# Reading the interface between a minibinder and a WapI family immunity protein

A glutamate sits in a loop of the target, flanked by a leucine and an asparagine, offering a negative charge right beside a nonpolar side chain. The target is a WapI family immunity protein from Leptospira levettii, and the binder is a helical minibinder of 84 residues. All structures and binding effects described here are computed, and none is measured.

Target sequence: MIEFHSEQTNQSFLLKALGYQFPNGNESDFDDNWLNFEIEFRQDDQVSKKIDPLLLTWECIELSNWVLDFFSLPVGEKIMNLENTLCFTKREFGLDITETNIRIQIHKSLISFPIDTEEAVLDFQITESECLKISEAFGQILHSFPIVSKG

Starting binder sequence: PSERYREIERELLALIEKLRPQMSPELLARIERALEAVRRGIDFEEAMDDLWRFYRDNEPEEPLSRNDFQHILYLLQERYKEAQ

The two are predicted to dock like this:
């Protein structure tokens, strides 16, 4: 499970892979790689929880690699899922080099309550150790749900 | 261009032709703009952003299924990556 927590702001963001969208594996090389995720976040004393076929199997690899290299990325570097409903951005604060800001933008289609804006925005301060844990969490999804190839 | 580049474009064009009857004129125009952006190597990010937002904002009214739309998006992105 991918987890971001901030006790200071009482905010969290959680991703949990639930399984293939098409568990019988009979659609196509593309469609059989969609994974259903439970997407949960807490902000301003509200909790959103929603299920969506958020990521393809290989997008989990791309996210794993991106976050693994997070501290080496240029400020402003971002990664998003295919539909751009979830976006991670590096935002660096210059005062403490052991922590770097990661911004998570969540499109309203993934949010279980009405909002007046197009997206929710969460900011977390993360360390290299936390990047390693998050990268491993994305990579471990492939152990349960490997890339489907029919050739 | 690589063999993969040509294979991706052929697959993309075949998919667009197969799915054309299920597309609104506005959706098709945006897909064609994204394809043109891929071929010219300019404005790809802008064209893809416009395409993503249009489909999402109009999904209930679009006959094209989300999964088929996602397949088109994927092939456009792969074609762009191979042109880099």
């Amino acid at each position: 499970m991918i987890e971001f927590h901030s006790e200071q702001t009482n905010q969290s963001f959680l991703l949990k892979a639930l399984g293939y969208q098409f568990p019988n594996g009979n659609e196509s090389d593309f469609d059989d790689n969609w994974l259903n995720f439970e997407i949960e976040f807490r902000q301003d004393d509200q909790v959103s929880k929603k299920i969506d076929p958020l990521l393809l199997t290989w997008e989990c690899i791309e996210l794993s690699n991106w976050v693994l290299d997070f501290f080496s990325l240029p400020v402003g570097e971002k990664i998003m899922n295919l539909e751009n409903t979830l976006c991670f951005t590096k935002r660096e604060f210059g005062l403490d080099i052991t922590e770097t800001n990661i911004r998570i933008q969540i499109h309203k289609s993934l949010i279980s309550f009405p909002i007046d804006t197009e997206e929710a925005v969460l900011d977390f301060q993360i360390t290299e150790s936390e990047c390693l844990k998050i990268s491993e969490a994305f990579g471990q999804i492939l152990h349960s749900f490997p890339i489907v190839s029919k050739g | 261009p690589s063999e993969r580049y040509r294979e991706i474009e052929r697959e993309l064009l075949a998919l667009i032709e197969k799915l054309r009857p299920q597309m609104s004129p506005e959706l098709l125009a945006r897909i064609e703009r994204a394809l043109e952006a891929v071929r010219r190597g300019i404005d790809f990010e802008e064209a893809m952003d416009d395409l993503w937002r249009f489909y999402r904002d109009n999904e209930p009214e679009e006959p094209l299924s989300r999964n088929d739309f996602q397949h088109i998006l994927y092939l456009l992105q792969e074609r762009y990556k191979e042109a880099q």

That glutamate is the target's E83. At the start, binder helix 4 runs past it and the target's F22, F30, W34, W58 and L82, while binder helix 3 meets the target's N84, T85, H107 and S109. Each trial edits the best design so far and is compared with it.

## Along helix 4, with a binder loop

Trial 1. What does R66I/N67E do to the starting design?

Result: It ranks far lower, and the starting design stays. Binder R66 forms salt bridges with the target's D52 and E83, while binder N67 hydrogen-bonds to the target's Q21 and rests against F22. The variant cannot be placed reliably, so its contacts are unknown. Removing a positive charge and adding a negative one near acidic residues is plausibly unfavorable, but neither edit is isolated.

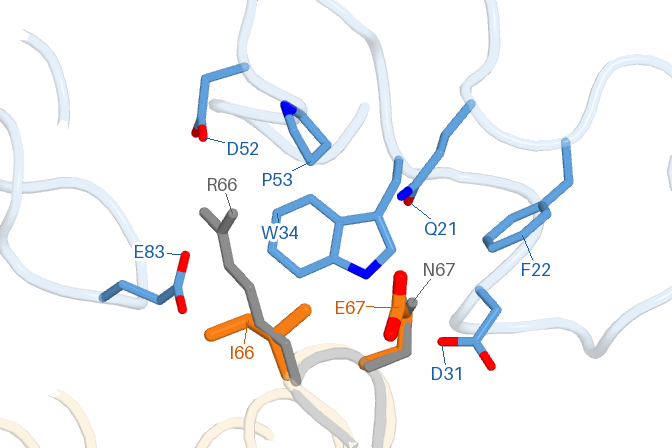
R66I/N67E is laid onto the earlier pose near target Q21, F22, D52 and E83, with old side chains gray, new ones orange and target residues blue. Dashes in these pictures mark polar contacts in a single prediction; only those that persist from model to model count as bonds in the text.

Trial 2. How does the binder fare with P21G/Q77K?

Result: The modelled interaction gets stronger, and both edits are carried forward. Binder position 21 lies in a loop and makes no lasting target contact in either form. On helix 4, Q77 only grazes the target's L82, whereas K77 lies against it and hydrogen-bonds to its backbone and to the target's N84. Elsewhere, binder W52 gains contact with target T85, and binder R53 forms a salt bridge with target E118. The contacts point toward the lysine, though this trial cannot separate the edits.

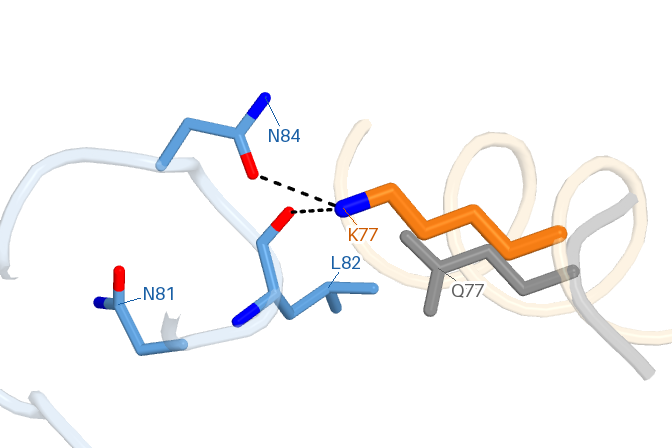
Q77K is shown with target N81, L82 and N84.

Trial 3. What follows from L73K/Y74L, in the middle of helix 4?

Result: The predicted effect is strongly negative, so the pair is dropped. Binder L73 sits against the target's L82 and E83, and K73 trades that packing for a hydrogen bond to the L82 backbone. Binder Y74 spans the target's F30, W58 and L82, but L74 misses W58. Binder W52 also loses its contacts with target E83 and T85. Reduced nonpolar coverage is a likely cause, to which either edit could contribute.

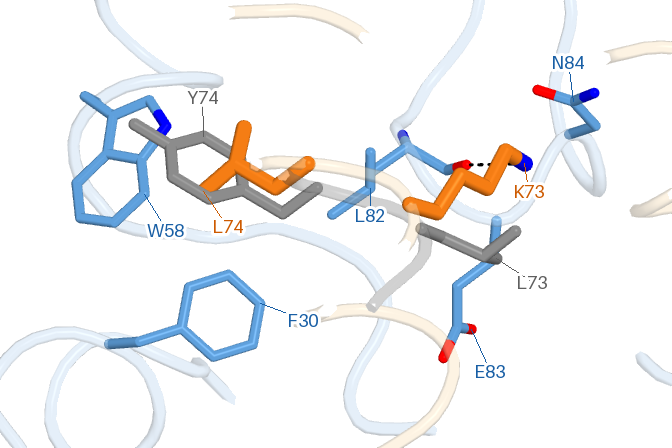
L73K/Y74L is shown with target F30, W58, L82, E83 and N84.

## Helix 3 beside the target's H107

Trial 4. Where does R56Q rank?

Result: Lower than the best design so far, which keeps its arginine. Binder R56 hydrogen-bonds to the target's H107 and S109, while Q56 hardly reaches either. Glutamine can form hydrogen bonds too, but it is shorter and uncharged, and seems unable to bridge this gap.

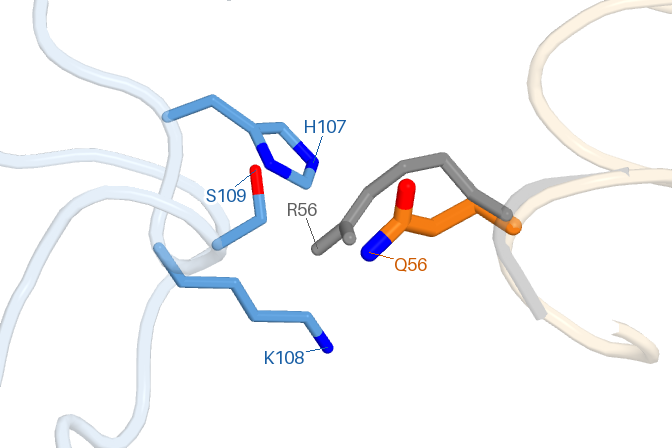
R56Q is shown with target H107, K108 and S109.

## The early turns of helix 4, and the binder loop

Trial 5. What is the predicted effect of Q70S?

Result: It is large and positive, making this the best design so far. Binder Q70 touches and hydrogen-bonds to the target's W34 and E83. S70 still touches both and keeps the bond to E83. Binder R66 gains contact with target P53, while binder W52 loses target T85 and binder R53 loses its salt bridge to target E118. A smaller side chain may let helix 4 settle more comfortably, but the contacts alone do not explain so large a gain.

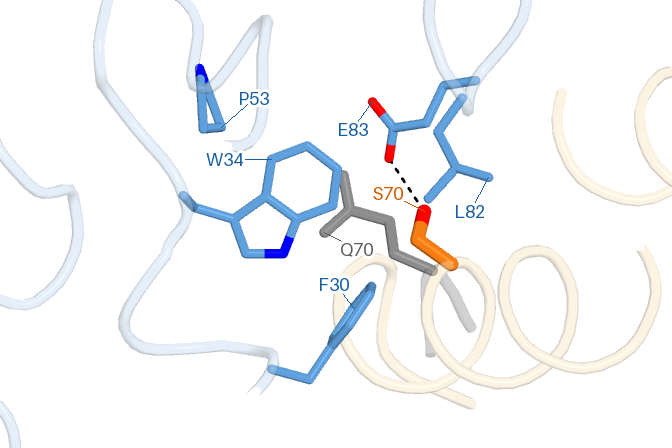
Q70S is shown with target F30, W34, P53, L82 and E83.

Trial 6. How does the modelled interaction respond to D68S?

Result: It stays about the same, and the edit is not kept. Binder D68 lies near the target's D31, which is also negative, whereas S68 has no consistent target contact. Removing a like charge might be expected to help, but this repulsion may be too mild to matter.

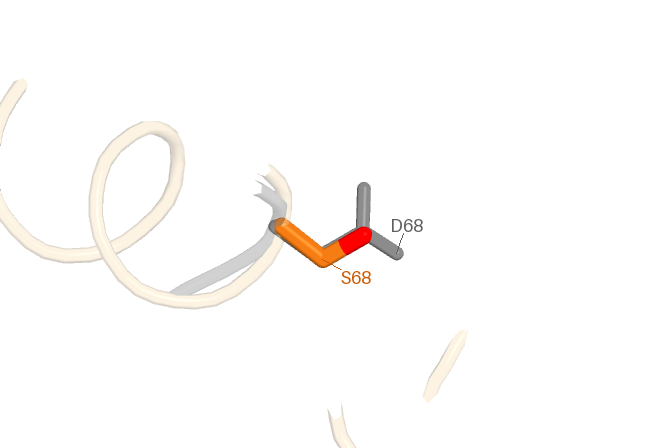
D68S is shown, with no target residue near enough to draw.

Trial 7. What happens with N67R?

Result: The variant is expected to be a weaker binder, so N67 stays. Binder R67 keeps contact with the target's F22 and reaches D31, but gives up the asparagine's hydrogen bond to the target's Q21. The like-charge approach of binder D68 to target D31 also disappears. Apparently these changes do not make up for a well-placed hydrogen bond.

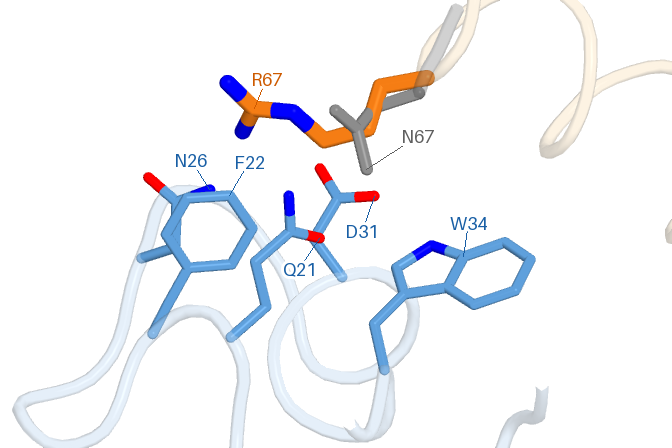
N67R is shown with target Q21, F22, N26, D31 and W34.

Trial 8. What comes of G21P, which restores the binder's original loop residue?

Result: The ranking is essentially unchanged, and G21 remains. Neither residue holds a contact with the target. Since the reversal makes little difference, the gain in trial 2 probably comes from Q77K.

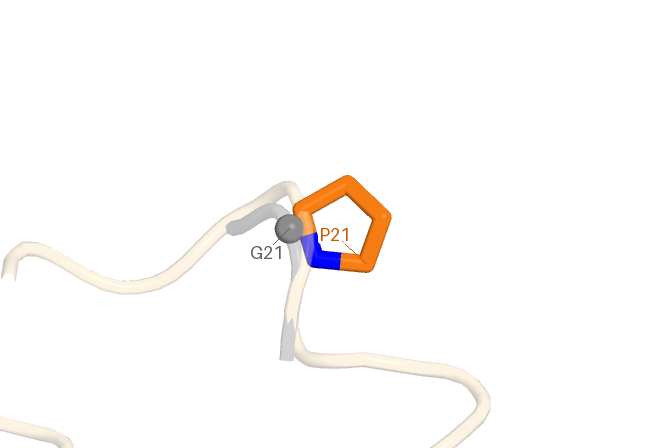
G21P is shown, with no target residue in drawing range.

## Around the target's acidic and aromatic patches

Trial 9. How does R56F/R66T compare with the best design so far?

Result: It ranks much lower and is set aside. On helix 3, R56 lies against the target's H107 and hydrogen-bonds to it, whereas F56 leans on target E83, and binder W52 picks up contact with H107. On helix 4, T66 only brushes E83, losing the arginine's salt bridges to target D52 and E83 and its contact with P53. Both edits remove polar links, so both may share in the loss.

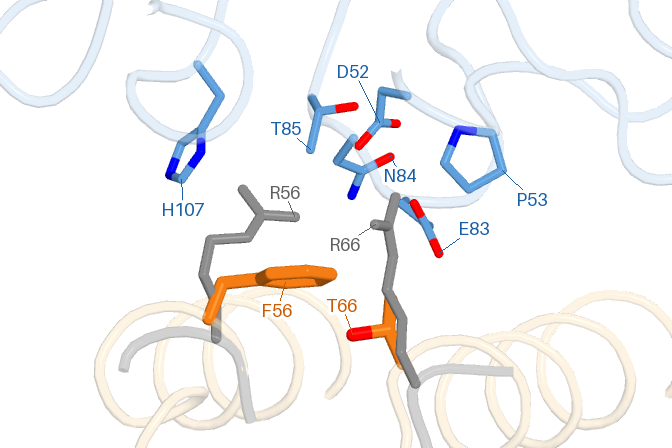
R56F/R66T is shown with target D52, P53, E83 and H107.

Trial 10. What does Y74E do?

Result: The modelled interaction gets much weaker, and Y74 is retained. Binder E74 still touches the target's F30, W58 and L82, and even adds a hydrogen bond to W58. Binder R56 gains a bond to the backbone of target N84, while binder K77 loses its bond to the backbone of target L82. The likely problem is that a carboxylate gives up water to enter a nonpolar patch, which an aromatic ring covers without that cost.

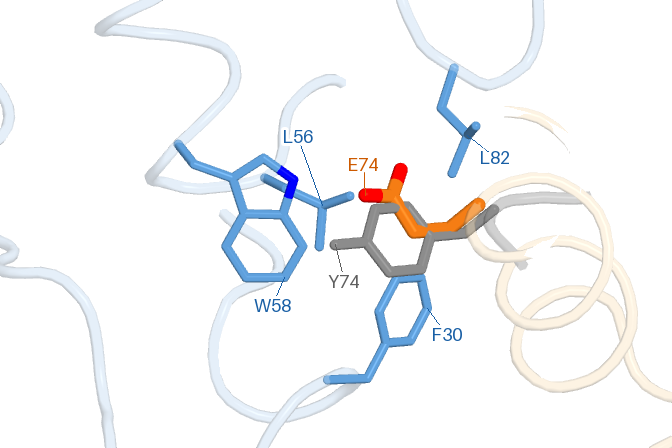
Y74E is shown with target F30, L56, W58 and L82.

Trial 11. What is the outcome of W52Q/R66N?

Result: The predicted effect is negative, and neither edit is kept. On helix 3, W52 rests on the target's N84, while Q52 hydrogen-bonds to N84 and the backbone of target L82. Binder R56 adds a bond to the N84 backbone. Binder N66, however, scarcely meets target E83 and loses D52 and P53. The lost salt bridges may outweigh the new hydrogen bonds, though the effect of W52Q alone is unknown.

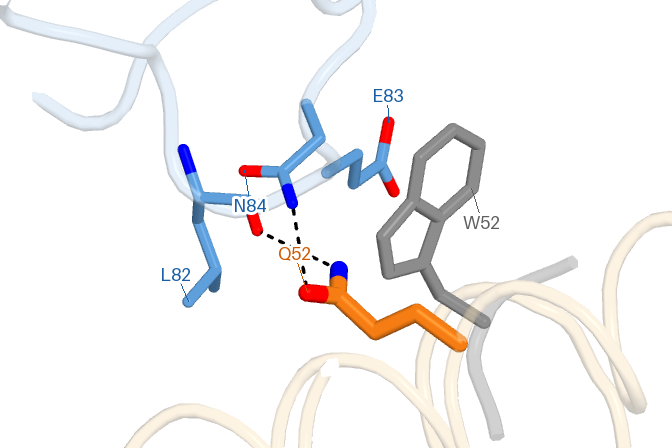
W52Q is shown with target L82, E83 and N84.

Trial 12. Where does W52F/R66Y, at the same positions, rank?

Result: Far lower, leaving the best design so far as it is. The edits replace binder W52, which contacts target N84, and binder R66, which engages target D52, P53 and E83. No dependable arrangement of the complex emerges, so new contacts cannot be described. Tyrosine cannot supply arginine's charge, which may be part of the explanation.

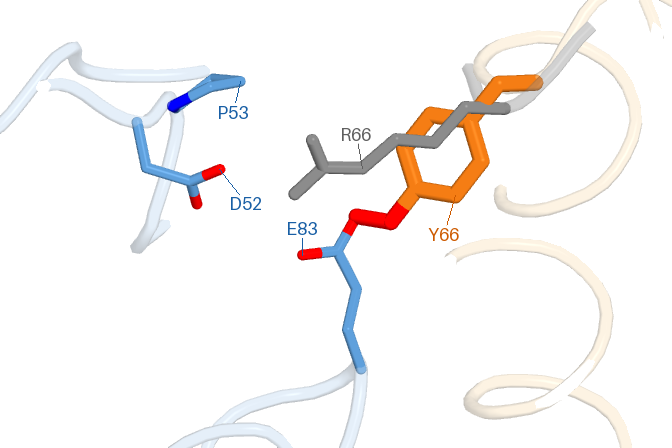
R66Y is shown with target D52, P53 and E83.

Trial 13. How does the binder fare with R66K?

Result: Weaker binding is predicted, so R66 stays. Binder K66 keeps a salt bridge with the target's E83 but no longer engages D52 or P53. Binder N67 also loses contact with target F22, and binder K77 loses its bond to the target's L82 backbone. This single edit suggests that charge is not enough: arginine's broad, forked end can span acidic partners that lysine's compact tip does not.

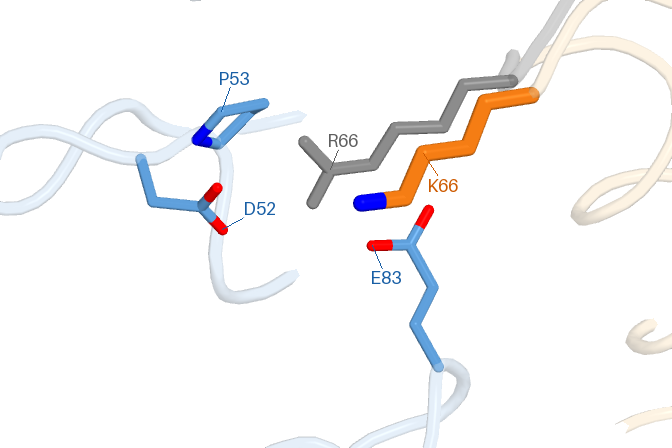
R66K is shown with target D52, P53 and E83.

Trial 14. What follows from R56K/Y74E?

Result: The design ranks far lower and is discarded. Binder K56 loses the arginine's hold on target H107 and only skims S109. Binder E74 touches the target's F30 and L82 but, unlike tyrosine, not W58. Y74E alone causes a large drop in trial 10, so this outcome says little about R56K.

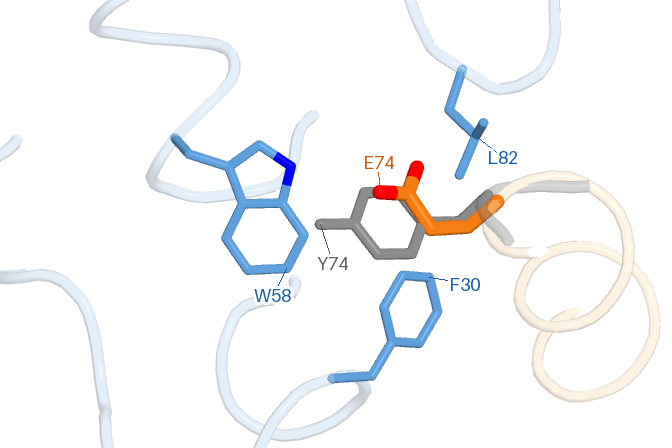
Y74E is shown with target F30, W58 and L82.

Trial 15. What is the predicted effect of Y74R?

Result: It is strongly negative, and the tyrosine stays. Binder R74 contacts the same target residues as Y74, namely F30, W58 and L82, while binder R56 loses its hydrogen bond to target H107. With either charge faring poorly here, the patch appears to prefer a neutral aromatic ring. The leucine in trial 3 fits that reading, although it comes with another edit.

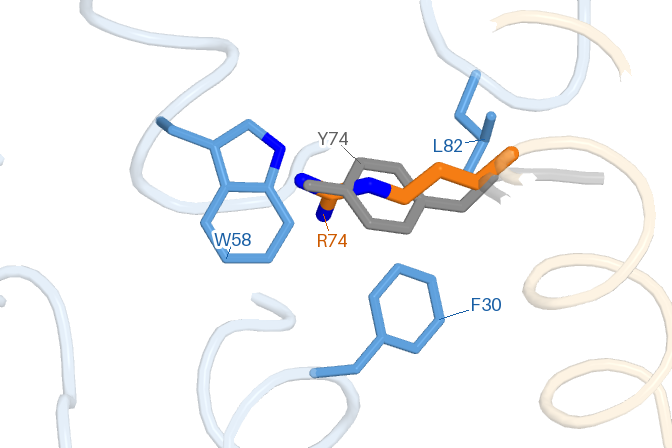
Y74R is shown with target F30, W58 and L82.

## Helix 3 and the near end of helix 4

Trial 16. How does the modelled interaction respond to W52I?

Result: It gets stronger, and I52 is carried forward. Tryptophan and isoleucine both sit against the target's N84, so the contacts do not explain the gain. A compact nonpolar side chain may simply fit more easily beside this target loop.

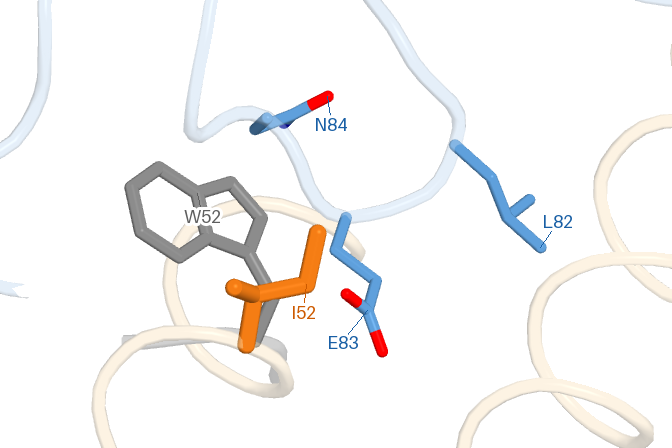
W52I is shown with target L82, E83 and N84.

Trial 17. What happens with R56Y/N67W?

Result: This variant is expected to be a much weaker binder and is not adopted. Before the edits, binder R56 lies against the target's H107 and hydrogen-bonds to it and to the E83 backbone, while binder N67 bonds to target Q21 and touches F22. The variant's position on the target is too uncertain to give contacts. Bulky rings may disrupt both polar sites, but their separate effects are unknown.

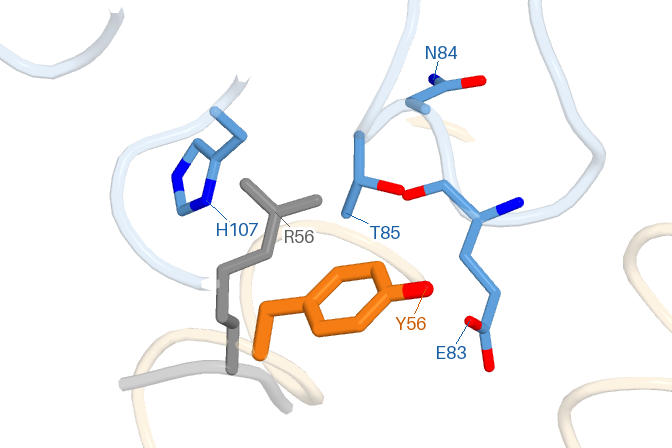
R56Y is laid onto the earlier pose beside target E83, N84, T85 and H107.

Trial 18. What does D49G do?

Result: The predicted effect is roughly neutral, and D49 stays. Neither aspartate nor glycine at this helix 3 position makes a persistent target contact. Glycine often destabilizes helices, but no such cost is evident in the ranking.

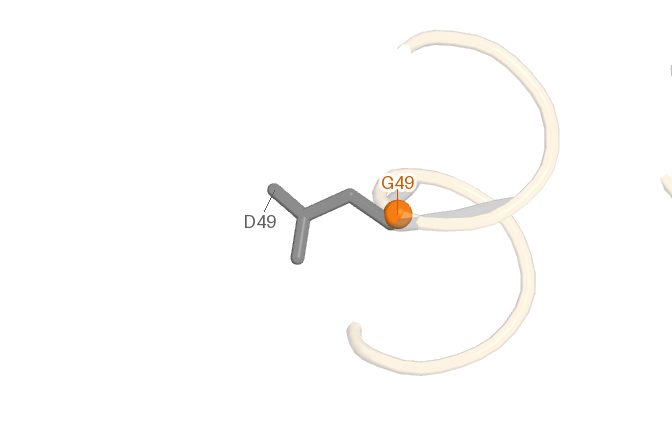
D49G is shown, with no target residue close enough to appear.

## The whole interface

The best design overall carries P21G/W52I/Q70S/Q77K. It ranks far higher than the start, and its interface is predicted with confidence.

Final binder sequence: PSERYREIERELLALIEKLRGQMSPELLARIERALEAVRRGIDFEEAMDDLIRFYRDNEPEEPLSRNDFSHILYLLKERYKEAQ

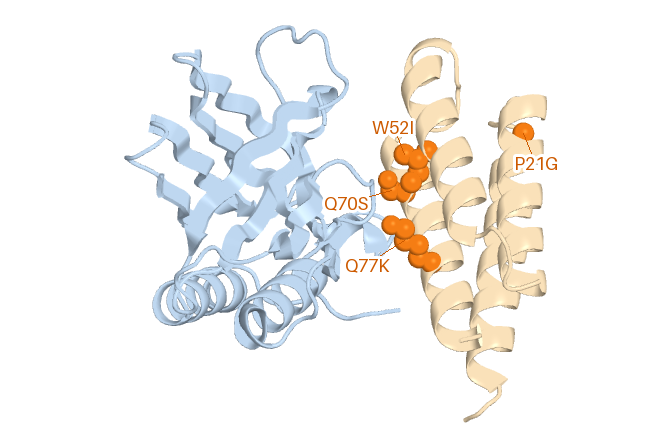
The final complex is shown with the target pale blue, the binder pale orange and the side chains that differ from the start as orange spheres.

The predictions favor a binder whose helix 4 carries most of the interface. They favor arginine at 66 for the target's D52 and E83, asparagine at 67 for its Q21 and F22, and a small polar serine at 70 beside its W34 and E83. Further along, they favor tyrosine at 74 over the target's F30, W58 and L82, and probably lysine at 77 for its L82 backbone and N84. Binder H71 and L73 add packing against target F30 and L82 respectively, though neither is tested alone. On helix 3, the preference is for arginine at 56, reaching target H107, and for isoleucine over tryptophan at 52, against target N84.

The edits tested singly at binder positions 21, 49 and 68 make little difference. What the predictions disfavor is a charge at binder position 74, a shorter side chain in place of R56 or R66, and a bulky replacement for N67 that gives up its hydrogen bond.